Mutating a minibinder against a Luteimonas YbjN domain-containing protein

The target is a YbjN domain-containing protein from Luteimonas.

Target sequence: MGKTAMNGVLALLLAAGLPMAPAHAAGGGVTGPQVVAVLAQMDLEPELTTDSVGDPMVKFRIGGLNAFANFYDCNAGTCGSLQLEVGIDMPDGVSLQMANVLNTRYRYIRVHLDDEMDPFIQYDFEVLHTDPAAHITSQVELYGGLLEKVTEAIDF

Starting binder sequence: MVELSPEAEELLRILVKEAPEAGRLGMKVLALAEEPTDEARKEGRRLLKEARKEWKASGASPEAGAAIDEILKALRKALPDERFNYK

Here is the predicted structure of the unmutated complex.
């Protein structure tokens, strides 16, 4: 029968009689499988998984590095923004001064150090109101070029 | 138990002989590698960086330093962190 349960799920998004809709993104964005499809077309070996709170997460490889696409602003598996992320183990760490140099030198990305002074290179972008395939392709290519520059600058 | 190759075990003996404090730290990392927790992994990485500093300060041989690299490989294998890329 699936009577009221099936109606409840979709009806909440389509004026199911609730006086106030949740403050969620109602349209646009991307799913895990959509990002996998884009990264697979780029030959980046994507693997779909989930993070600790159940949001999508995609592992991939770029420029010889292991990378992640973390999903944010999610509603039922459709998410409004992505964060690309690479972590690098530096045997001697990276100084705070070097991190500041990297953040001053390069646009788009940010570099932060963990407690062991190892850098994480992150790049967040929105995927609402765009052609996801073309947009994500462009952003991932941009990120890959910046990763090459950062890894060279820290002598990785 | 985390196992080192015979070559890595010999490198560790060299490290312990030439830079005893670095050797002690490296052995603590091997013990931590048997604990399947994020806390053990983070502490192991911290101790390895300390061991490298001690090795450099001691003036010990490159072979002694290679022991630290072998212990890092063992730690990565026992307690992997997919977020990191290693040289």
């Amino acid at each position: 029968m699936g009577k009221t349960a099936m109606n409840g799920v979709l009806a909440l998004l389509l004026a199911a009689g609730l006086p106030m809709a949740p403050a969620h993104a109602a349209g646009g964005g991307v799913t895990g499988p959509q990002v996998v499809a884009v990264l697979a077309q780029m030959d980046l070996e994507p693997e779909l998984t989930t993070d600790s709170v159940g949001d999508p997460m995609v592992k991939f490889r770029i420029g010889g590095l292991n990378a992640f696409a973390n999903f944010y602003d999610c509603n039922a598996g459709t998410c409004g923004s992505l964060q690309l992320e690479v972590g690098i183990d530096m045997p001697d760490g990276v100084s705070l001064q070097m991190a500041n140099v990297l953040n001053t030198r390069y646009r788009y990305i940010r570099v932060h150090l963990d407690d062991e002074m190892d850098p994480f290179i992150q790049y967040d972008f929105e995927v609402l109101h765009t052609d996801p395939a073309a947009h994500i392709t462009s952003q991932v290519e941009l990120y890959g070029g910046l990763l090459e520059k950062v890894t060279e600058a820290i002598d990785f | 138990m985390v196992e080192l190759s015979p070559e890595a075990e010999e490198l560790l003996r060299i490290l312990v002989k030439e830079a005893p404090e670095a050797g002690r730290l490296g052995m603590k990392v091997l013990a931590l590698a048997e604990e399947p927790t994020d806390e053990a992994r983070k502490e192991g990485r911290r101790l390895l960086k300390e061991a490298r500093k001690e090795w450099k300060a001691s003036g010990a041989s490159p072979e002694a330093g290679a022991a630290i690299d072998e212990i890092l490989k063992a730690l990565r294998k026992a307690l992997p962190d997919e977020r990191f890329n290693y040289k």

All structures and mutation effects here are inferred by computation, not measured.

Round 1. What is the verdict on the binder mutations K42E+R46M+R52K+Y86H: help, hindrance or neither? Result: a large predicted hindrance. Binder K42 and R46 originally graze target E116, R52 rests on target P91, and Y86 on target D89. The variant cannot be placed reliably, perhaps because it sheds positive charge beside an acidic surface. The starting sequence remains the working design.

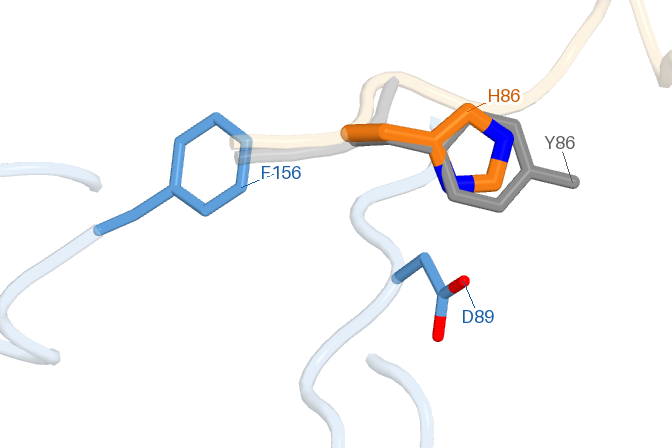
Y86H beside target D89 and F156, with the old side chain gray, the new one orange and target residues blue. The close-ups each come from a single predicted structure, whose polar contacts are dashed; only those that persist from model to model count as bonds in the text.

Round 2. What's the likely effect of K42E+R45K+E82R+K87M? Result: likely a large loss in binding, so we drop them. In the working design, R45 forms salt bridges with target D89 and D118, E82 pairs with target K59, and K87 hydrogen-bonds to the target's D155 backbone. Disturbed charge pairing is plausible, but the variant's placement is uncertain.

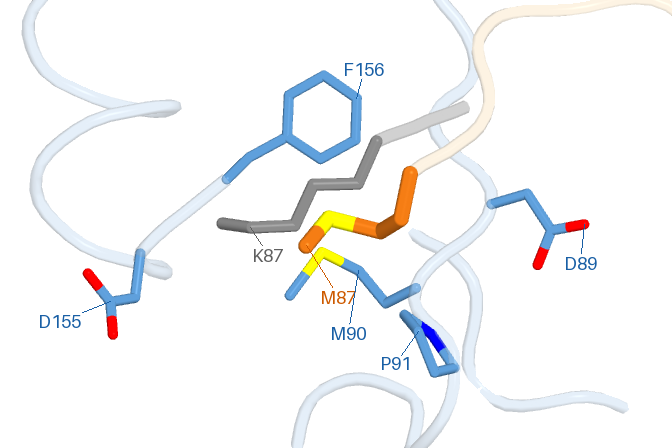
K87M with target D155 and F156.

Round 3. Does D69R, in helix 4, hurt binding? Result: no, predicted binding is essentially unchanged. Neither side chain keeps contact with the target. Binder R52 gains a salt bridge to target D92 without evident benefit, and the mutation is not kept.

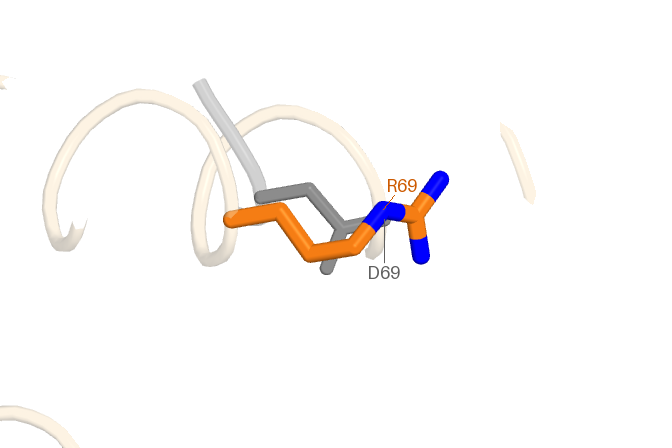
D69R, with no target residue close enough to draw.

Round 4. Is E82K a help, a hindrance or neither? Result: a predicted hindrance, so E82 stays. This glutamate, in the binder's tail loop, pairs with target K59 and lies against target F68. Lysine probably swaps attraction for repulsion, though the prediction gives no dependable arrangement to check.

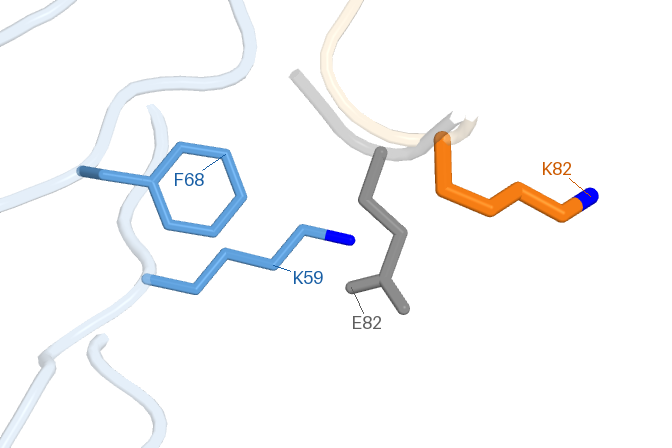
E82K with target K59 and F68.

Round 5. What should we expect from R45K+E82K+R83Y+N85S? Result: likely a loss in binding, and the set is discarded. Binder R83 and N85 normally make backbone hydrogen bonds to target G87, in a strand, while N85 nestles against target L65, N66 and F156. The variant's position is unresolved, and E82K is unfavorable alone, so the others' share is unknown.

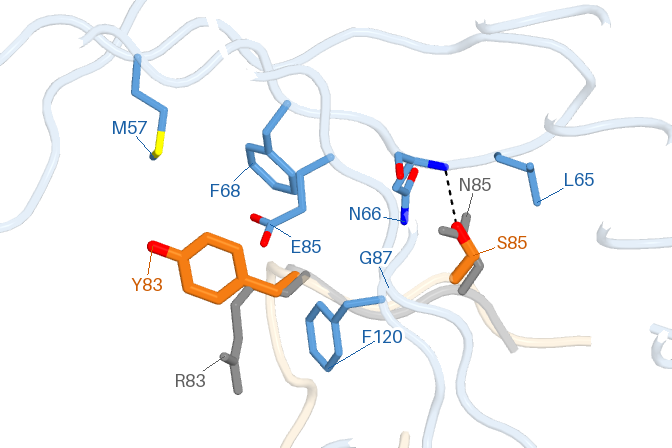
N85S and R83Y with target L65, N66, G87 and F120.

Round 6. Does R52W+K56R+N85H+K87E hurt binding? Result: yes, the predicted loss is large, and we keep none of it. The originals include K56, paired with target D92, and K87, resting on target F156. Histidine may fit N85's niche poorly, and glutamate may be unwelcome near target D155, but no trustworthy complex emerges to confirm either.

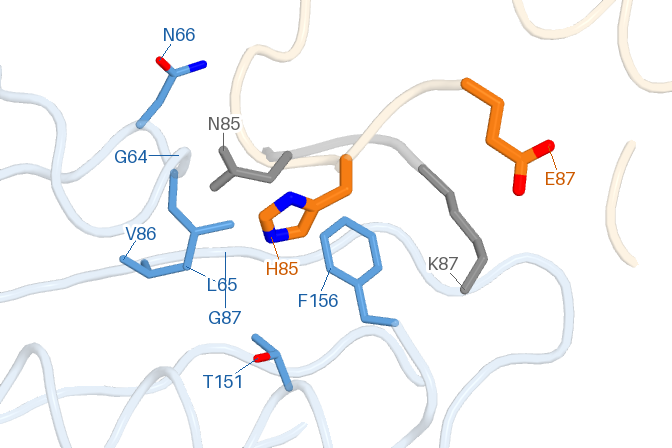
N85H and K87E overlaid on the earlier pose, with target L65, N66, G87 and F156.

Round 7. What is the verdict on E34A+K56R+Y86K+K87R? Result: a large predicted hindrance, also set aside. Binder E34 has no lasting target contact, and both arginines preserve charge. Losing the Y86 ring against target D89 might matter, but with the variant's placement in doubt, the cause stays open.

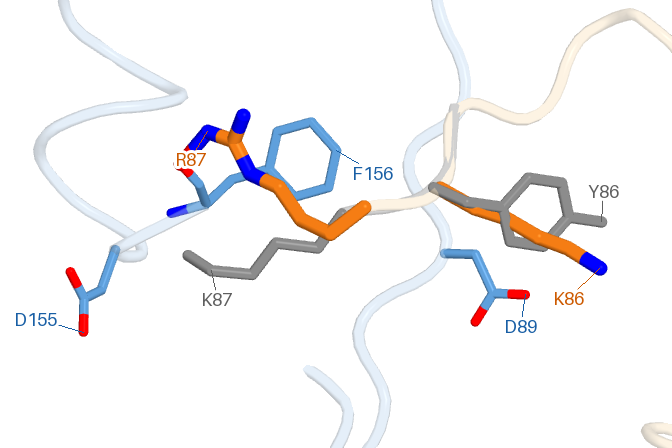
K87R and Y86K with target D89, D155 and F156.

Round 8. What's the likely effect of K49R, in helix 3? Result: likely no real change, so K49 stays. Arginine retains lysine's salt bridge to target D118 and hydrogen bond to the M90 backbone, and also reaches the backbones of target P91 and E116. Other contacts shuffle, with binder R52 replacing K56 as the partner of target D92. Extra hydrogen bonds need not mean a net gain.

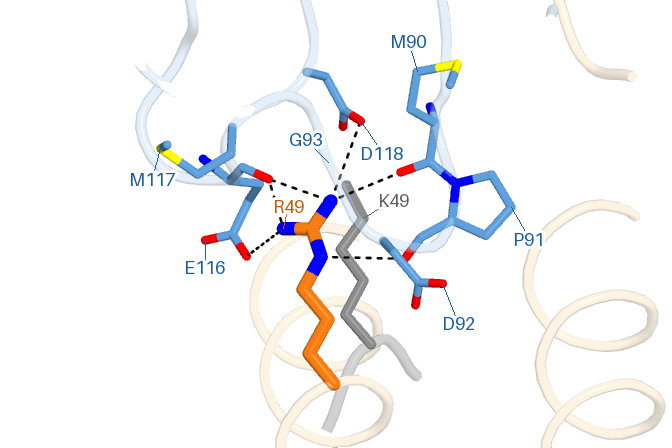
K49R with target M90, P91, E116 and D118.

Round 9. Does A19S+R45K+A60G+R83K hurt binding? Result: yes, binding is predicted to weaken, and the set is dropped. Binder positions 19 and 60 make no steady contact, and K45 preserves the bridges to target D89 and D118. K83 still touches target F120 but loses the backbone hydrogen bond to target G87, a possible cause that this combination cannot isolate.

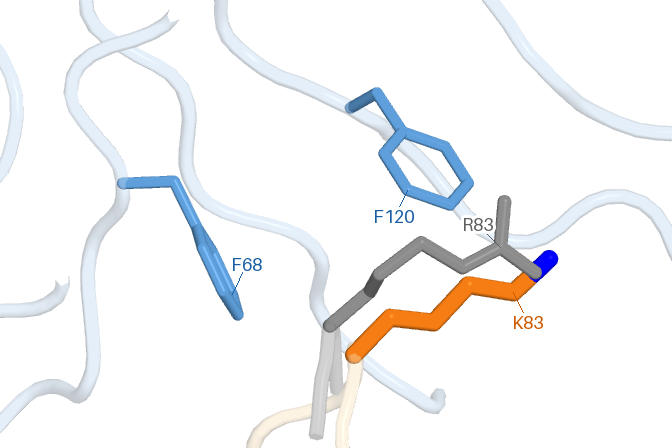
R83K with target F68 and F120.

Round 10. Would R46N, in helix 3, help, hinder or do neither? Result: a predicted hindrance, so R46 stays. Arginine only brushes target E116, whereas asparagine lies against it and forms a hydrogen bond. That does not explain the loss, though arginine's charge may attract this acidic region from a distance.

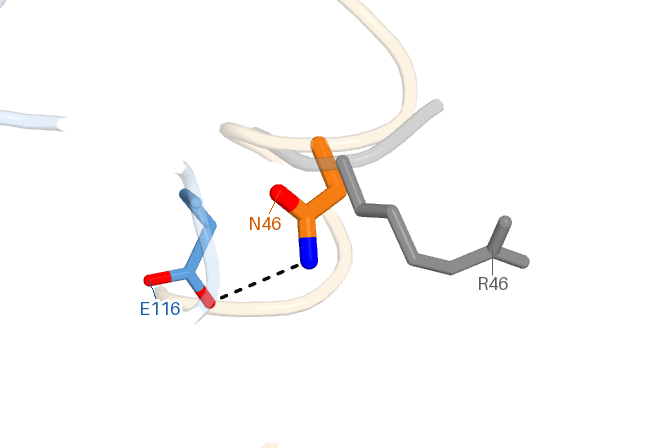
R46N with target E116.

Round 11. What should we expect from M27L+A66E+D69R+L72S? Result: likely a large gain in binding, and this becomes the working design. These positions, in helices 2 and 4, have no steady target contact before or after. Binder R52 gains a bridge to target D92, but that also happens with D69R alone, to no benefit. The contacts leave the gain unexplained; a change in how the helices settle is one possibility.

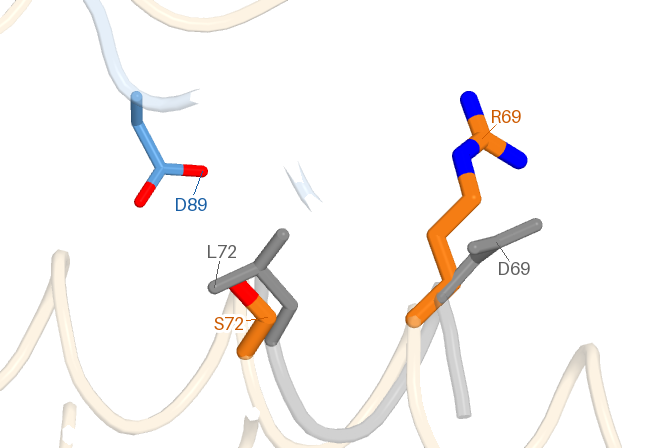
L72S and D69R with target D89.

Round 12. Does R45Y+E82G+N85Q+Y86N hurt binding? Result: yes, severely in the prediction, so we discard it. Binder R45 now bridges target D114 and D118, and E82 still pairs with target K59. Tyrosine and glycine cannot form those salt bridges, and glutamine lengthens the closely surrounded N85. Any of these could contribute, as the variant finds no convincing placement.

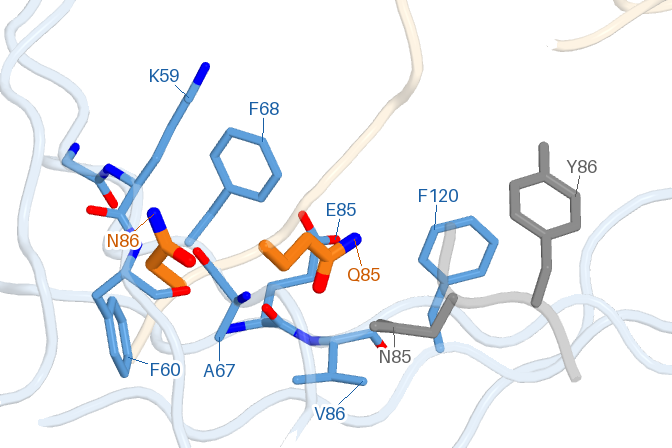
N85Q and Y86N overlaid on the earlier pose, with target K59, F68, E85 and F120.

Round 13. What is the verdict on R45H+K56Y+R83H+F84M? Result: a large predicted hindrance, not carried forward. Binder R45, K56 and R83 all form salt bridges in the working design, the last with target E85, while F84 sits against target I88, D89, D118 and F120. Losing those charges and the aromatic ring may loosen the fit, although the new arrangement is uncertain.

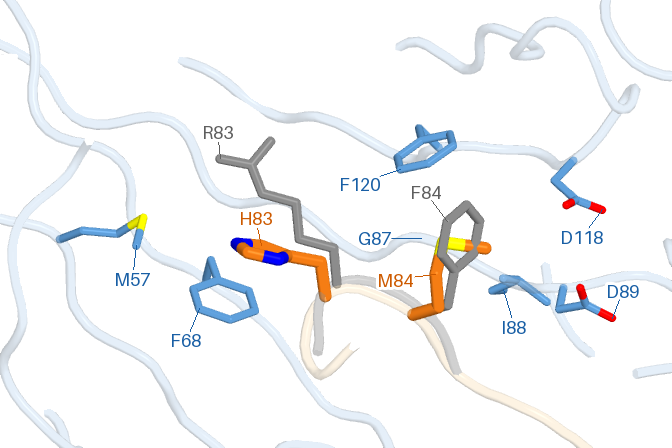
F84M and R83H with target G87, I88, D118 and F120.

Round 14. What's the likely effect of K49Q+K56R+R83Y+N85R? Result: likely a large loss in binding, so the working design stands. Glutamine cannot reproduce K49's salt bridge to target D118, and arginine may crowd N85's place by target L65 and N66. Both are inferences, since the variant cannot be positioned with confidence.

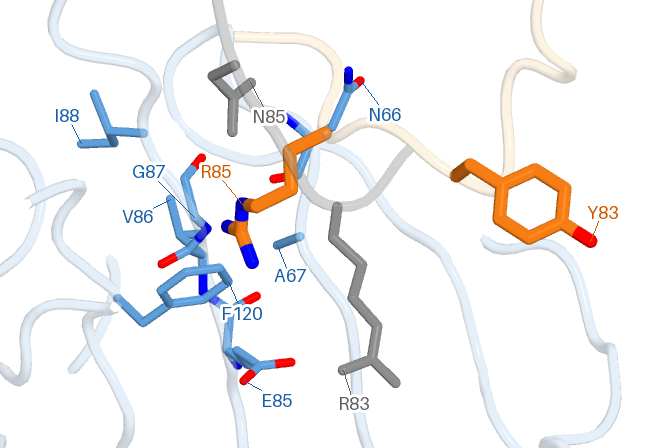
N85R and R83Y overlaid on the earlier pose, with target N66, E85, G87 and F120.

Round 15. Does L75F, in helix 4, hurt binding? Result: no, it is predicted to help, and it joins the working design. Neither residue holds a target contact, so the interface offers no explanation. The larger ring may improve packing within the binder.

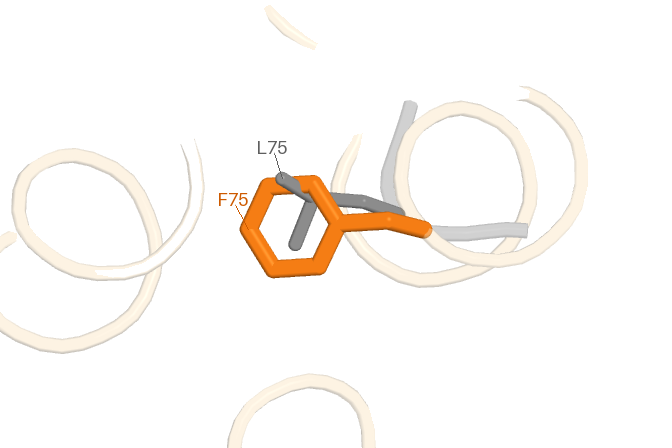
L75F, with no target residue close enough to draw.

Round 16. Is K56E, in helix 3, a help, a hindrance or neither? Result: a large predicted hindrance, so K56 stays. Its salt bridge with target D92 gives way to neighboring negative charges, and binder R45 loses its contact with target E116. Repulsion is the likely cause.

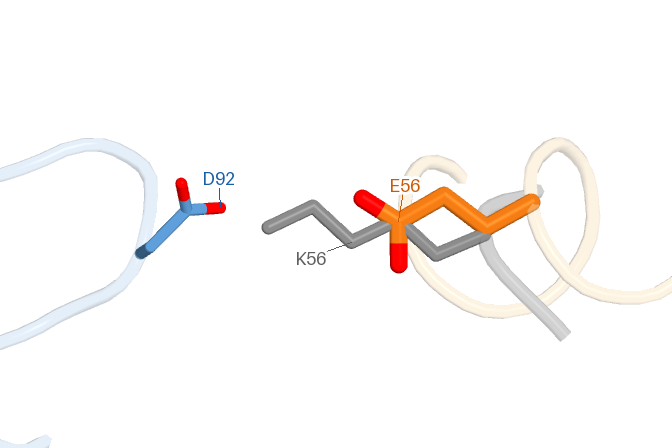
K56E with target D92.

Round 17. What should we expect from K87R, at the binder's last residue? Result: likely no real change, and it is not adopted. Both side chains lie against target F156, and the hydrogen bond simply moves from the target's D155 backbone to that of F156. Either long, positive residue seems to fit.

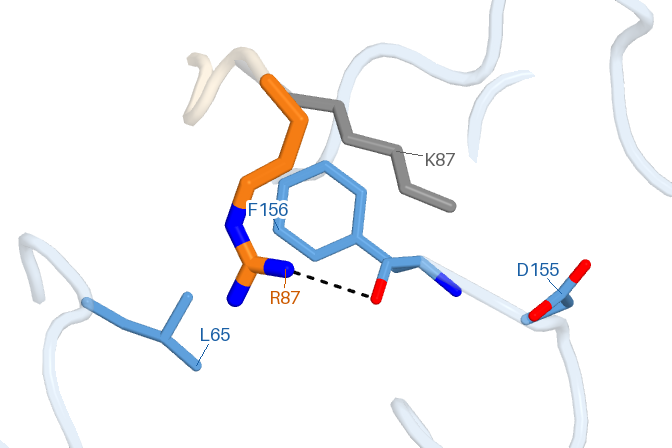
K87R with target L65, D155 and F156.

Round 18. Does E82R hurt binding? Result: yes, predicted binding weakens, so E82 stays. The salt bridge to target K59 is replaced by positive charges close together. Along with E82K, this suggests that the site disfavors a positive side chain.

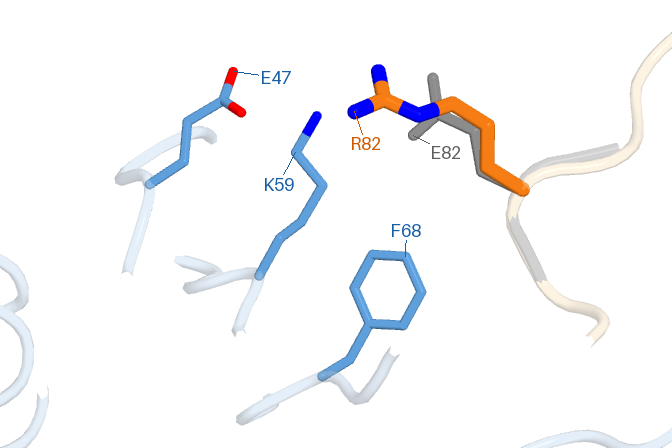
E82R with target E47, K59 and F68.

The best design carries M27L+A66E+D69R+L72S+L75F. It has a confidently modelled interface and is predicted to bind far better than the start.

Final binder sequence: MVELSPEAEELLRILVKEAPEAGRLGLKVLALAEEPTDEARKEGRRLLKEARKEWKASGASPEAGEAIREISKAFRKALPDERFNYK

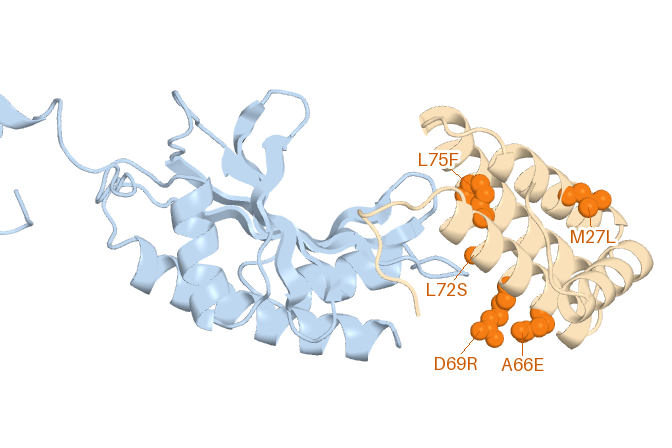
The final complex, with the target pale blue, the binder pale orange and side chains that differ from the start as orange spheres.

What does this target want from a binder? The predictions favor positive side chains along helix 3, facing the target's acidic residues: R45 toward D114 and D118, R46 near E116, lysine or arginine at 49 toward D118, and R52 and K56 toward D92.

In the binder's tail, they favor acidic E82 opposite target K59, and lysine or arginine at 87 against target F156. Between these, R83 and the compact, polar N85 hydrogen-bond to the target's backbone around G87, aromatic F84 covers target I88 and F120, and Y86 rests on target D89. These four are changed only in combinations, so their individual requirements are less certain.

The predictions argue against reversing the charge at binder positions 56 or 82, exchanging R46 for asparagine, or replacing several interface residues at once. They favor preserving that surface while exploring positions in helices 2 and 4 that do not contact the target, where all the retained mutations lie.